# Remodelling a Nanobody Interface on a Cytochrome b5-like Domain

The target was a cytochrome b5 heme-binding domain-containing protein from Eukaryota.

Target sequence: MEFTPAQLIQYNGTDPSKPIYVAIKGRVFDVTTGKSFYGPGGAYAMFAGKDASRALAKMSKNDDDVTPSLDGLTEKEMGVLSDWEKKFEAKYPVVGRVV

Starting nanobody, numbered sequentially along the chain: QVQLVESGGGLVQAGGSLRLSCAASGNIFGDYAMGWYRQTPGSQRELVATIGGKNFGSAGNTNYVDSVKGRFTISGDNAKNTVYLQMSSLKPEDTAVYYCNLAVLDFRRPSFYDYWGQGTQVTVSS

Every structure and every outcome below is a model's computed view of the interface, not a laboratory measurement.

## Asp31Trp

The first mutant replaced Asp31, in CDR1 of the starting design, with tryptophan. Verdict: a binder predicted to be impaired, so the mutation was not kept. Asp31 had rested against the target's Ala43 and Tyr44, hydrogen-bonded to Tyr44 and formed a salt bridge with the target's Lys61. The model gave no reliable placement for Trp31. A likely reason is charge: neutral tryptophan cannot form a salt bridge with lysine.

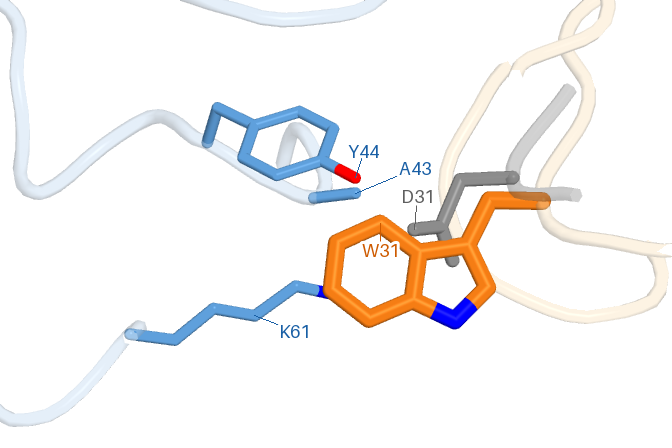
Asp31Trp, with the old side chain in gray, the new one in orange and the target's Ala43, Tyr44 and Lys61 in blue, the mutant laid onto the earlier design's pose. Throughout, dashed lines are the polar contacts of just the one model drawn; some don't hold up in repeat predictions, and the text doesn't count them.

## Asp106Glu + Phe107Ser + Phe112Tyr

Carrying these three CDR3 mutations, the binder was predicted to be impaired in binding relative to the best design so far, still the starting nanobody, and they were dropped. Asp106 had made only marginal contact with the target's Trp84. Phe107 had sat among Tyr44, Leu56, Met59, Ser60 and Trp84, and Phe112 against Trp84, Lys87, Phe88, Lys91 and Tyr92. None of the new side chains was placed reliably. Small, polar serine probably suited the largely apolar surroundings of position 107 poorly, but the trial could not separate the three mutations.

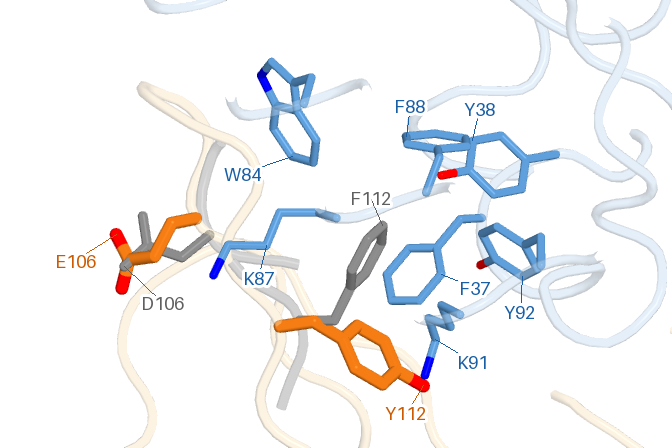
Asp106Glu and Phe112Tyr near the target's Phe37, Tyr38, Trp84, Lys87, Phe88, Lys91 and Tyr92, the mutant laid onto the earlier design's pose.

## Phe112Trp

Here is what this CDR3 mutation did to the binder: it was predicted to leave affinity about unchanged, and the best design so far kept its phenylalanine. Trp112 touched the same five target residues as Phe112 had: Trp84, Lys87, Phe88, Lys91 and Tyr92. Both side chains are large, apolar and aromatic, which probably explains why one could stand in for the other.

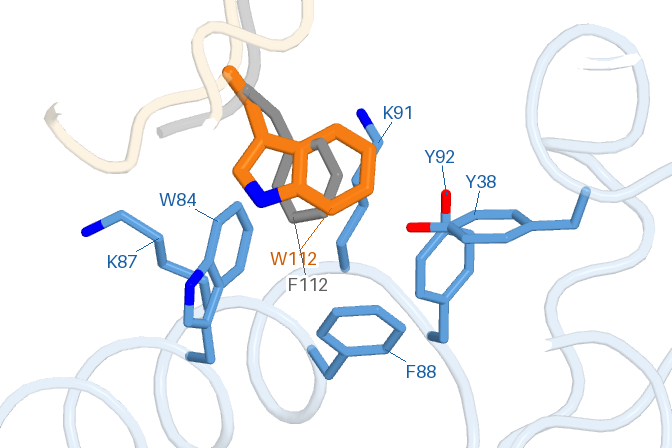
Phe112Trp beside the target's Tyr38, Trp84, Lys87, Phe88, Lys91 and Tyr92.

## Pro110Gly

This CDR3 mutant was predicted to bind the target more avidly than the best design so far, and Gly110 was carried forward. Pro110 had lain against the target's Trp84. Glycine gave up that contact, but its backbone formed a hydrogen bond to the target's Lys87. Elsewhere, the binder's Asp31 lost its salt bridge with Lys61, so the gain came despite a cost. Glycine's small size and flexibility may have let the backbone come within reach of Lys87.

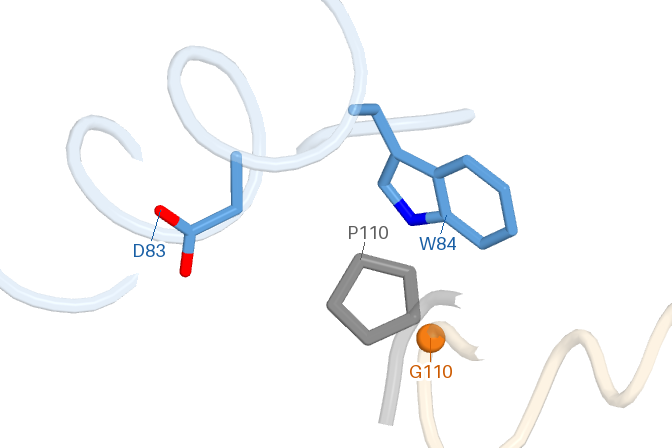
Pro110Gly near the target's Asp83 and Trp84.

## Phe107Val

The effect of this CDR3 mutation was predicted to be favorable for binding, and Val107 joined the best design so far. Phe107 had by now been touching the target's Tyr44, Phe47, Leu56, Met59, Ser60 and Trp84. Valine kept all of these neighbors except Ser60, and its backbone gained a hydrogen bond to Tyr44. The smaller side chain was still apolar, so it probably kept most of the hydrophobic contact while taking up less room.

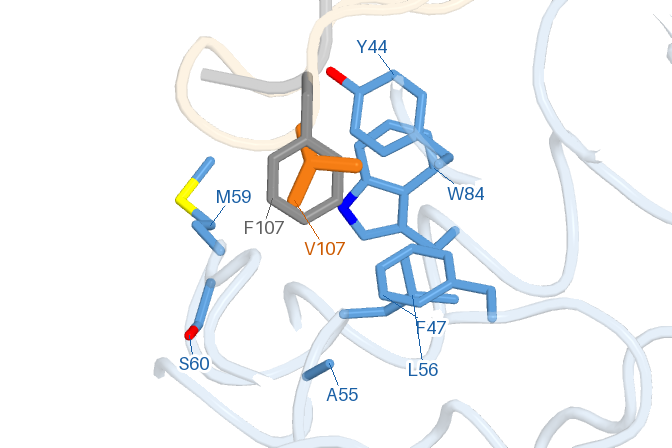
Phe107Val among the target's Tyr44, Phe47, Ala55, Leu56, Met59, Ser60 and Trp84.

## Ala103His

Against the best design so far, this CDR3 mutant was predicted to win on affinity, and His103 was kept. Ala103 had touched only the target's Phe37; histidine held that contact and added one with Lys91. Two hydrogen bonds to the target's Tyr44 disappeared elsewhere, one from Asp31 and one from the backbone of Leu105. The larger, aromatic histidine probably offered more surface to Phe37 than alanine's methyl group could.

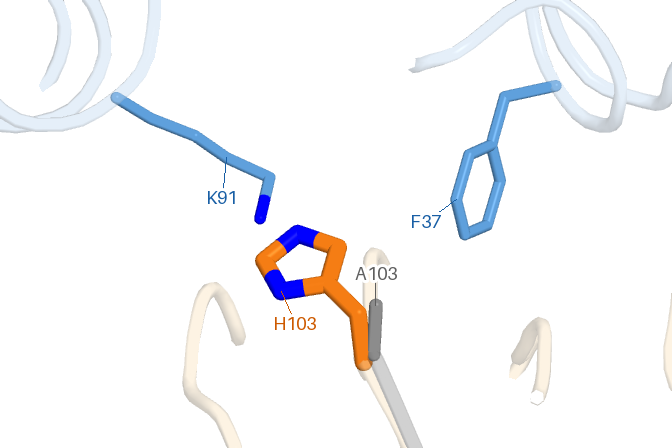
Ala103His beside the target's Phe37 and Lys91.

## His103Trp + Leu105Lys + Gly110Asn

Verdict on this triple CDR3 mutant: a binder predicted to be severely impaired, and the best design so far stood. The binder settled in a different pose. Trp103 left Phe37 and Lys91, hydrogen-bonded to the target's Tyr44 and lay against Tyr44, Phe47, Leu56, Met59, Ser60, Lys61 and Trp84. Lys105 exchanged Leu105's neighbors, Phe37, Tyr38, Tyr44 and Trp84, for Met59 and a salt bridge with Asp83. Asn110 lost the backbone hydrogen bond to Lys87 and only grazed Asp83. Charged lysine was probably a poor substitute for leucine in an aromatic setting, though the blame cannot be divided.

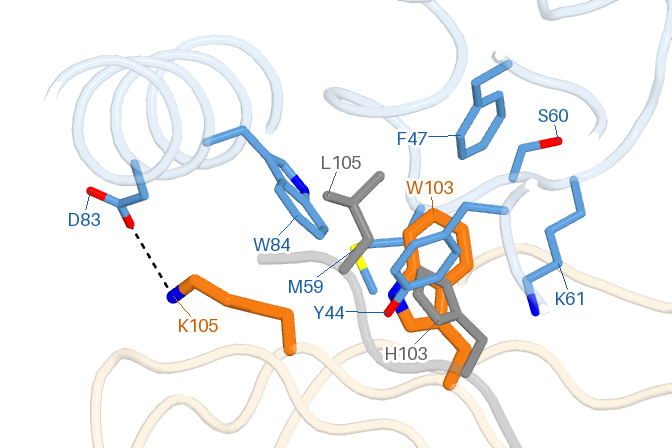
His103Trp and Leu105Lys near the target's Tyr44, Phe47, Met59, Ser60, Lys61, Asp83 and Trp84, with the old binder laid onto the new pose.

## Asp114Ser

Carrying this mutation near the end of CDR3, the binder was predicted to be about unchanged in binding relative to the best design so far, which kept its aspartate. Asp114 had formed a salt bridge with the target's Lys91; uncharged Ser114 had only slight contact with that lysine. The salt bridge therefore seemed to contribute little to the predicted affinity.

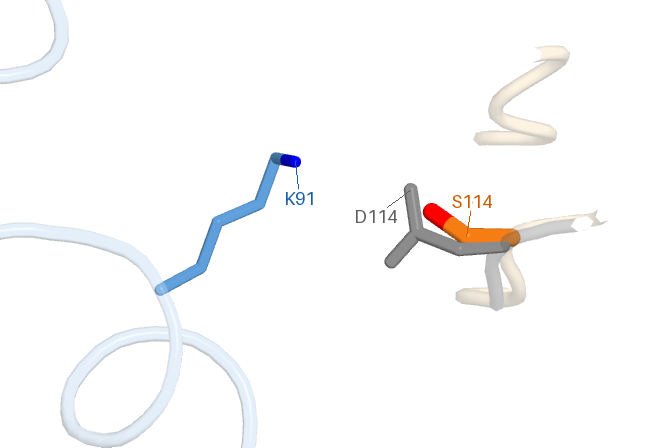
Asp114Ser beside the target's Lys91.

## Arg108Lys

Here is what this CDR3 mutation did: it was predicted to keep affinity about the same, and Arg108 stayed in the best design so far. Both arginine and lysine lay against the target's Lys61. The two are long and positively charged, so the exchange probably changed little that mattered.

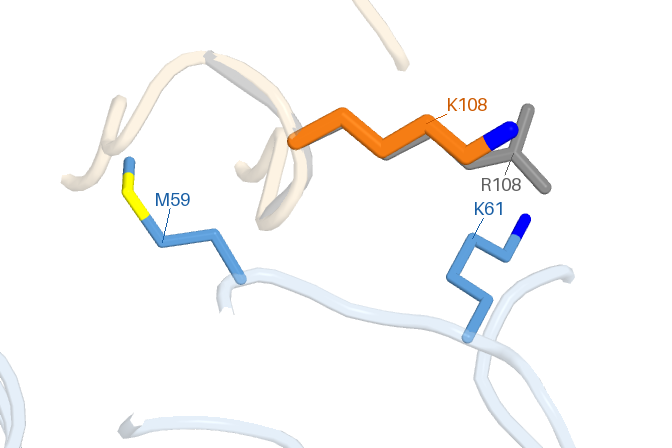
Arg108Lys near the target's Met59 and Lys61.

## Leu105Met + Val107Ile + Phe112Leu

This CDR3 mutant was predicted to bind the target far less avidly than the best design so far, and none of its mutations was kept. Yet many contacts survived or grew. Met105 kept Leu105's neighbors, adding Phe88 and a backbone hydrogen bond to Tyr44. Ile107 kept Val107's contacts and backbone hydrogen bond to Tyr44, and added Lys61. Asp31 regained its hydrogen bond to Tyr44. On the other side of the ledger, Leu112 lost Phe112's contact with the target's Tyr92, and the binder's Ala33 lost Phe37. Leucine's lack of an aromatic ring may have hurt, but the contacts do not explain so large a drop, nor do they single out one mutation.

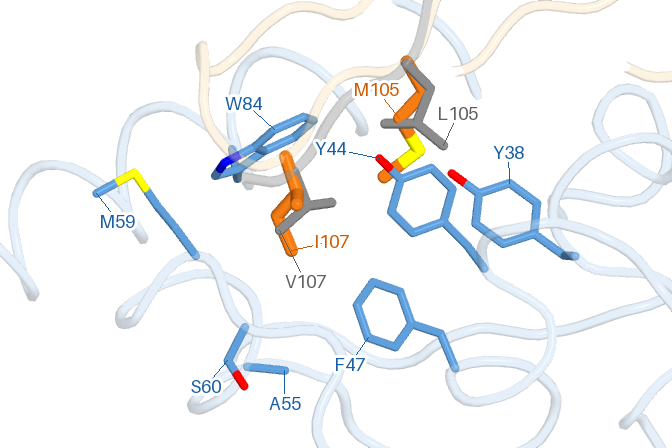
Leu105Met and Val107Ile among the target's Tyr38, Tyr44, Phe47, Ala55, Met59, Ser60 and Trp84.

## Asp31Glu + Gly52Tyr + Leu105Phe

The combined effect of these mutations, one in each CDR, was predicted to be favorable for binding, and all three entered the best design so far. Asp31 had been left touching only the target's Ala43 and Tyr44; Glu31 hydrogen-bonded to Tyr44 and formed a salt bridge with Lys61. Gly52 had scarcely met Ser36, whereas Tyr52 lay against Phe37 and Ala43. Phe105 kept Leu105's contacts with Phe37, Tyr38, Tyr44 and Trp84 and added Phe88. Asn63 also gained a hydrogen bond to the backbone of the target's Thr33, while Thr62 lost a backbone hydrogen bond to Lys35. More aromatic surface and a longer acidic side chain probably helped, but their shares are unknown.

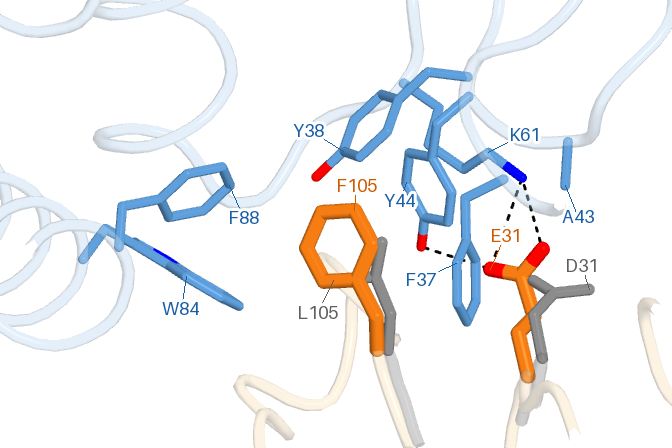
Asp31Glu and Leu105Phe near the target's Phe37, Tyr38, Ala43, Tyr44, Lys61, Trp84 and Phe88.

## Arg108Thr

Against the best design so far, this CDR3 mutant was predicted to lose on affinity, and Arg108 remained. Thr108 still touched the target's Lys61, and the backbone of Phe105 even gained a hydrogen bond to Tyr44. The listed contacts thus do not account for the loss. Threonine is shorter than arginine and uncharged, and since lysine had been tolerated here, length, charge or both may have mattered.

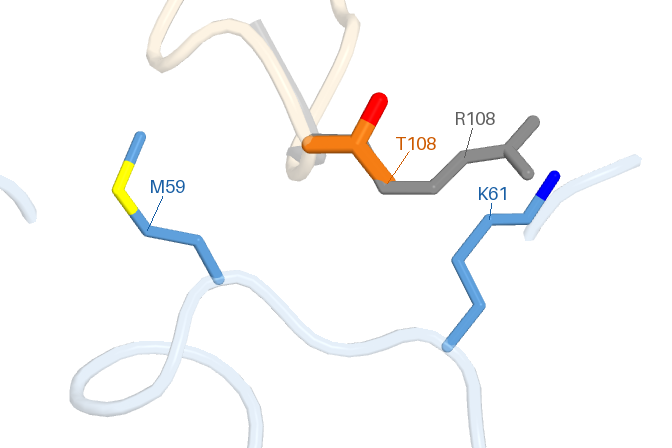
Arg108Thr beside the target's Met59 and Lys61.

## Val107Phe

Verdict on this mutant, which restored the starting residue in CDR3: a binder predicted to be severely impaired, so Val107 stayed. Phe107 gained contact with the target's Phe47 and Ser60 but lost Leu56 and the backbone hydrogen bond to Tyr44. Glu31 lost both its hydrogen bond to Tyr44 and its salt bridge with Lys61, touching Phe37 and Ala43 instead, and Ala33 let go of Phe37. Phenylalanine's extra bulk probably disturbed the neighboring contacts.

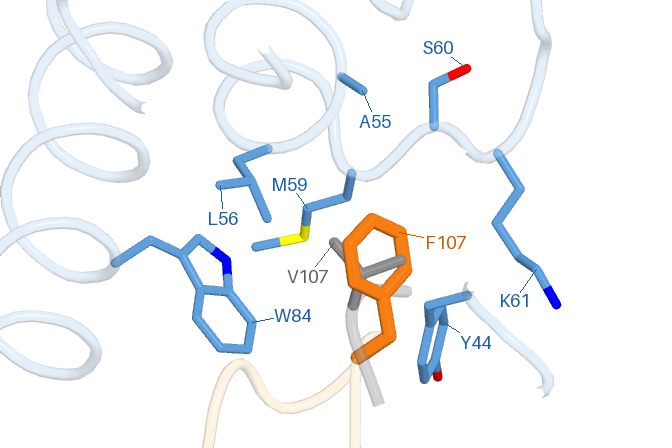
Val107Phe among the target's Tyr44, Ala55, Leu56, Met59, Ser60, Lys61 and Trp84.

## Glu31Arg

Carrying this CDR1 mutation, the binder was predicted to be greatly impaired relative to the best design so far, which kept Glu31. Glutamate had contacted and hydrogen-bonded to the target's Tyr44 and formed a salt bridge with Lys61. Arg31 could not be placed with confidence. Its positive charge would be expected to repel Lys61 where glutamate had attracted it.

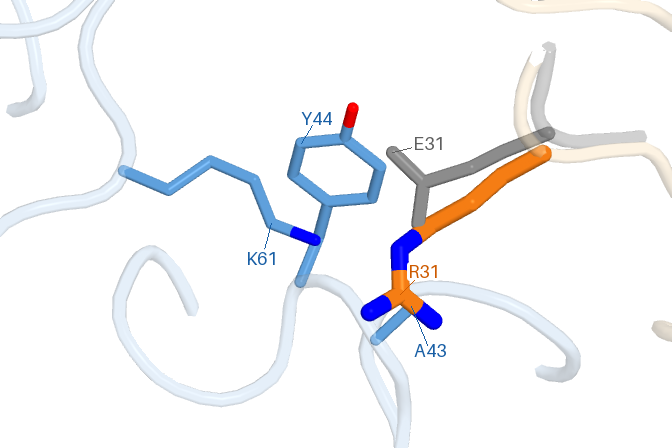
Glu31Arg near the target's Ala43, Tyr44 and Lys61, the mutant laid onto the earlier design's pose.

## Ala33Val + Phe112Tyr + Asp114His

Here is what this trio, one mutation in CDR1 and two in CDR3, did: it was predicted to lower affinity sharply, and the best design so far was left as it was. Ala33 had touched the target's Phe37, Phe112 had covered Trp84, Lys87, Phe88, Lys91 and Tyr92, and Asp114 had formed a salt bridge with Lys91. The model was unsure of all three replacements. Tyrosine's added polarity may have suited position 112 poorly, but the mutations were not tested apart.

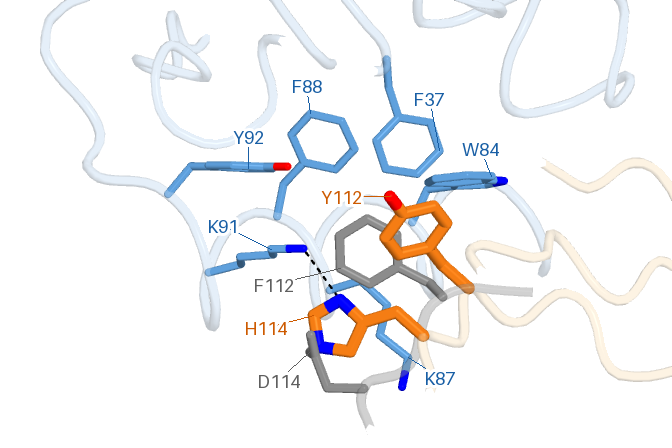
Phe112Tyr and Asp114His near the target's Phe37, Trp84, Lys87, Phe88, Lys91 and Tyr92.

## Phe112Ile

This single CDR3 mutant was predicted to bind the target far less avidly than the best design so far, and Phe112 was retained. Isoleucine still touched the target's Trp84, Lys87 and Phe88 but lost Lys91 and Tyr92, and the backbone hydrogen bond from Gly110 to Lys87 vanished too. Isoleucine is apolar but smaller and not aromatic, which probably left it unable to cover the same surface.

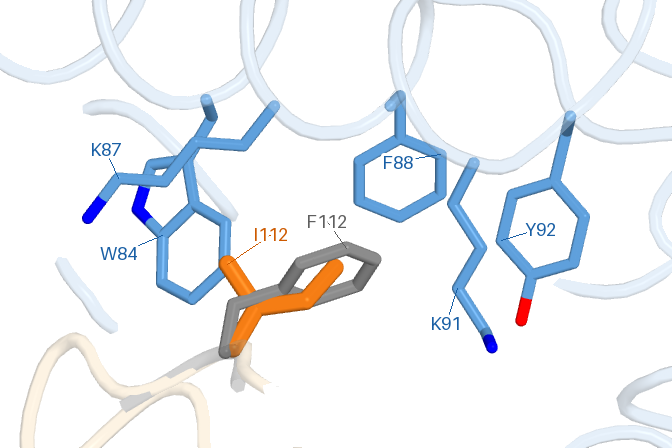
Phe112Ile beside the target's Trp84, Lys87, Phe88, Lys91 and Tyr92.

## Tyr52Phe

The effect of this CDR2 mutation was predicted to be strongly unfavorable for binding, and Tyr52 stayed in the best design so far. Tyr52 had lain against the target's Phe37 and Ala43; Phe52 had no dependable placement. The mutation removed only a hydroxyl group, which suggests that this polar group mattered. Even so, Tyr52 had shown no hydrogen bond to the target, so the contacts do not say how.

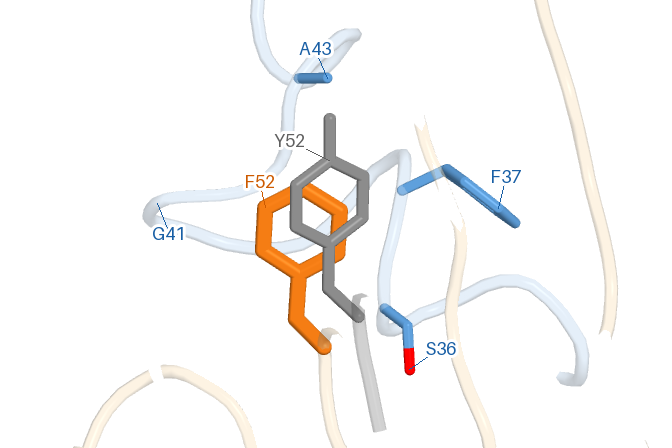
Tyr52Phe near the target's Ser36, Phe37, Gly41 and Ala43.

## Arg109Asn

Against the best design so far, this CDR3 mutant was predicted to lose on affinity, and Arg109 was kept. Both arginine and asparagine made only fleeting contact with the target's Met59, and the backbone of Phe105 gained a hydrogen bond to Tyr44. Nothing in these contacts explains the loss. The removal of a positive charge is one possible factor.

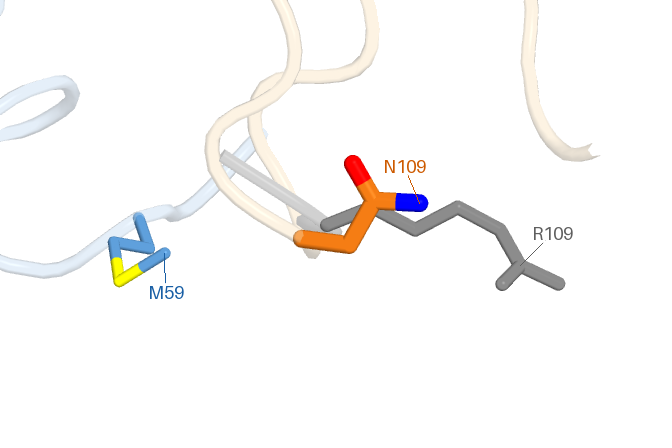
Arg109Asn beside the target's Met59.

## The final design

The overall best was the mutant that introduced Asp31Glu + Gly52Tyr + Leu105Phe on top of Pro110Gly, Phe107Val and Ala103His. It was predicted to bind far better than the starting nanobody, with a confidently modelled interface.

Final sequence: QVQLVESGGGLVQAGGSLRLSCAASGNIFGEYAMGWYRQTPGSQRELVATIYGKNFGSAGNTNYVDSVKGRFTISGDNAKNTVYLQMSSLKPEDTAVYYCNLHVFDVRRGSFYDYWGQGTQVTVSS

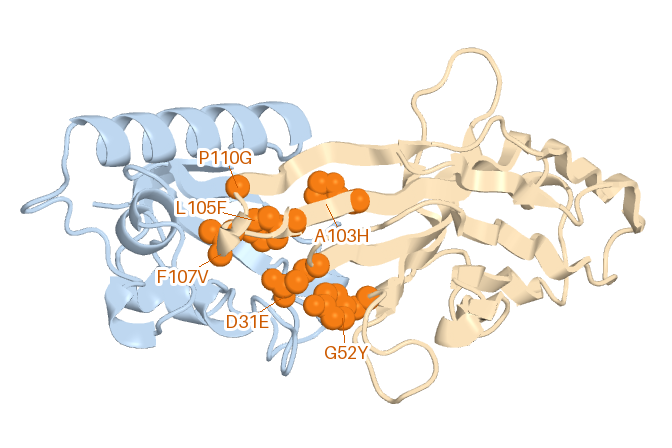
The whole final complex, with the target in pale blue, the binder in pale orange and the side chains that differ from the start as orange spheres.

## What this target wants from a binder

The predictions favor an aromatic, largely apolar CDR3 surface, framed by a few well-placed polar contacts. Position 112 carries much of it: phenylalanine or tryptophan served equally well against the target's Trp84, Lys87, Phe88, Lys91 and Tyr92, while isoleucine alone was far worse. Leucine and tyrosine appeared there only in losing combinations. Position 107 favors compact, apolar valine over phenylalanine; serine and isoleucine were never tested alone.

Position 31 favors an acid facing the target's Lys61 and Tyr44. Tryptophan and arginine both lost there, and glutamate came in with a winning group. Tyrosine at 52 arrived in that same group, but its hydroxyl is worth keeping, because phenylalanine was far worse. Phenylalanine at 105 shares the group's credit, so its own value is unproven. At 103, histidine improved on alanine, and at 110, glycine improved on proline; their replacements by tryptophan and asparagine failed only as part of a triple mutant.

Arginine or lysine suits position 108 and threonine does not, while arginine is preferred to asparagine at 109. At 114, the salt bridge appears dispensable, since serine matched aspartate. The predictions advise against removing the acid at 31, trimming the aromatic ring at 112 or restoring bulk at 107. They also caution that more contacts do not always mean a better predicted binder.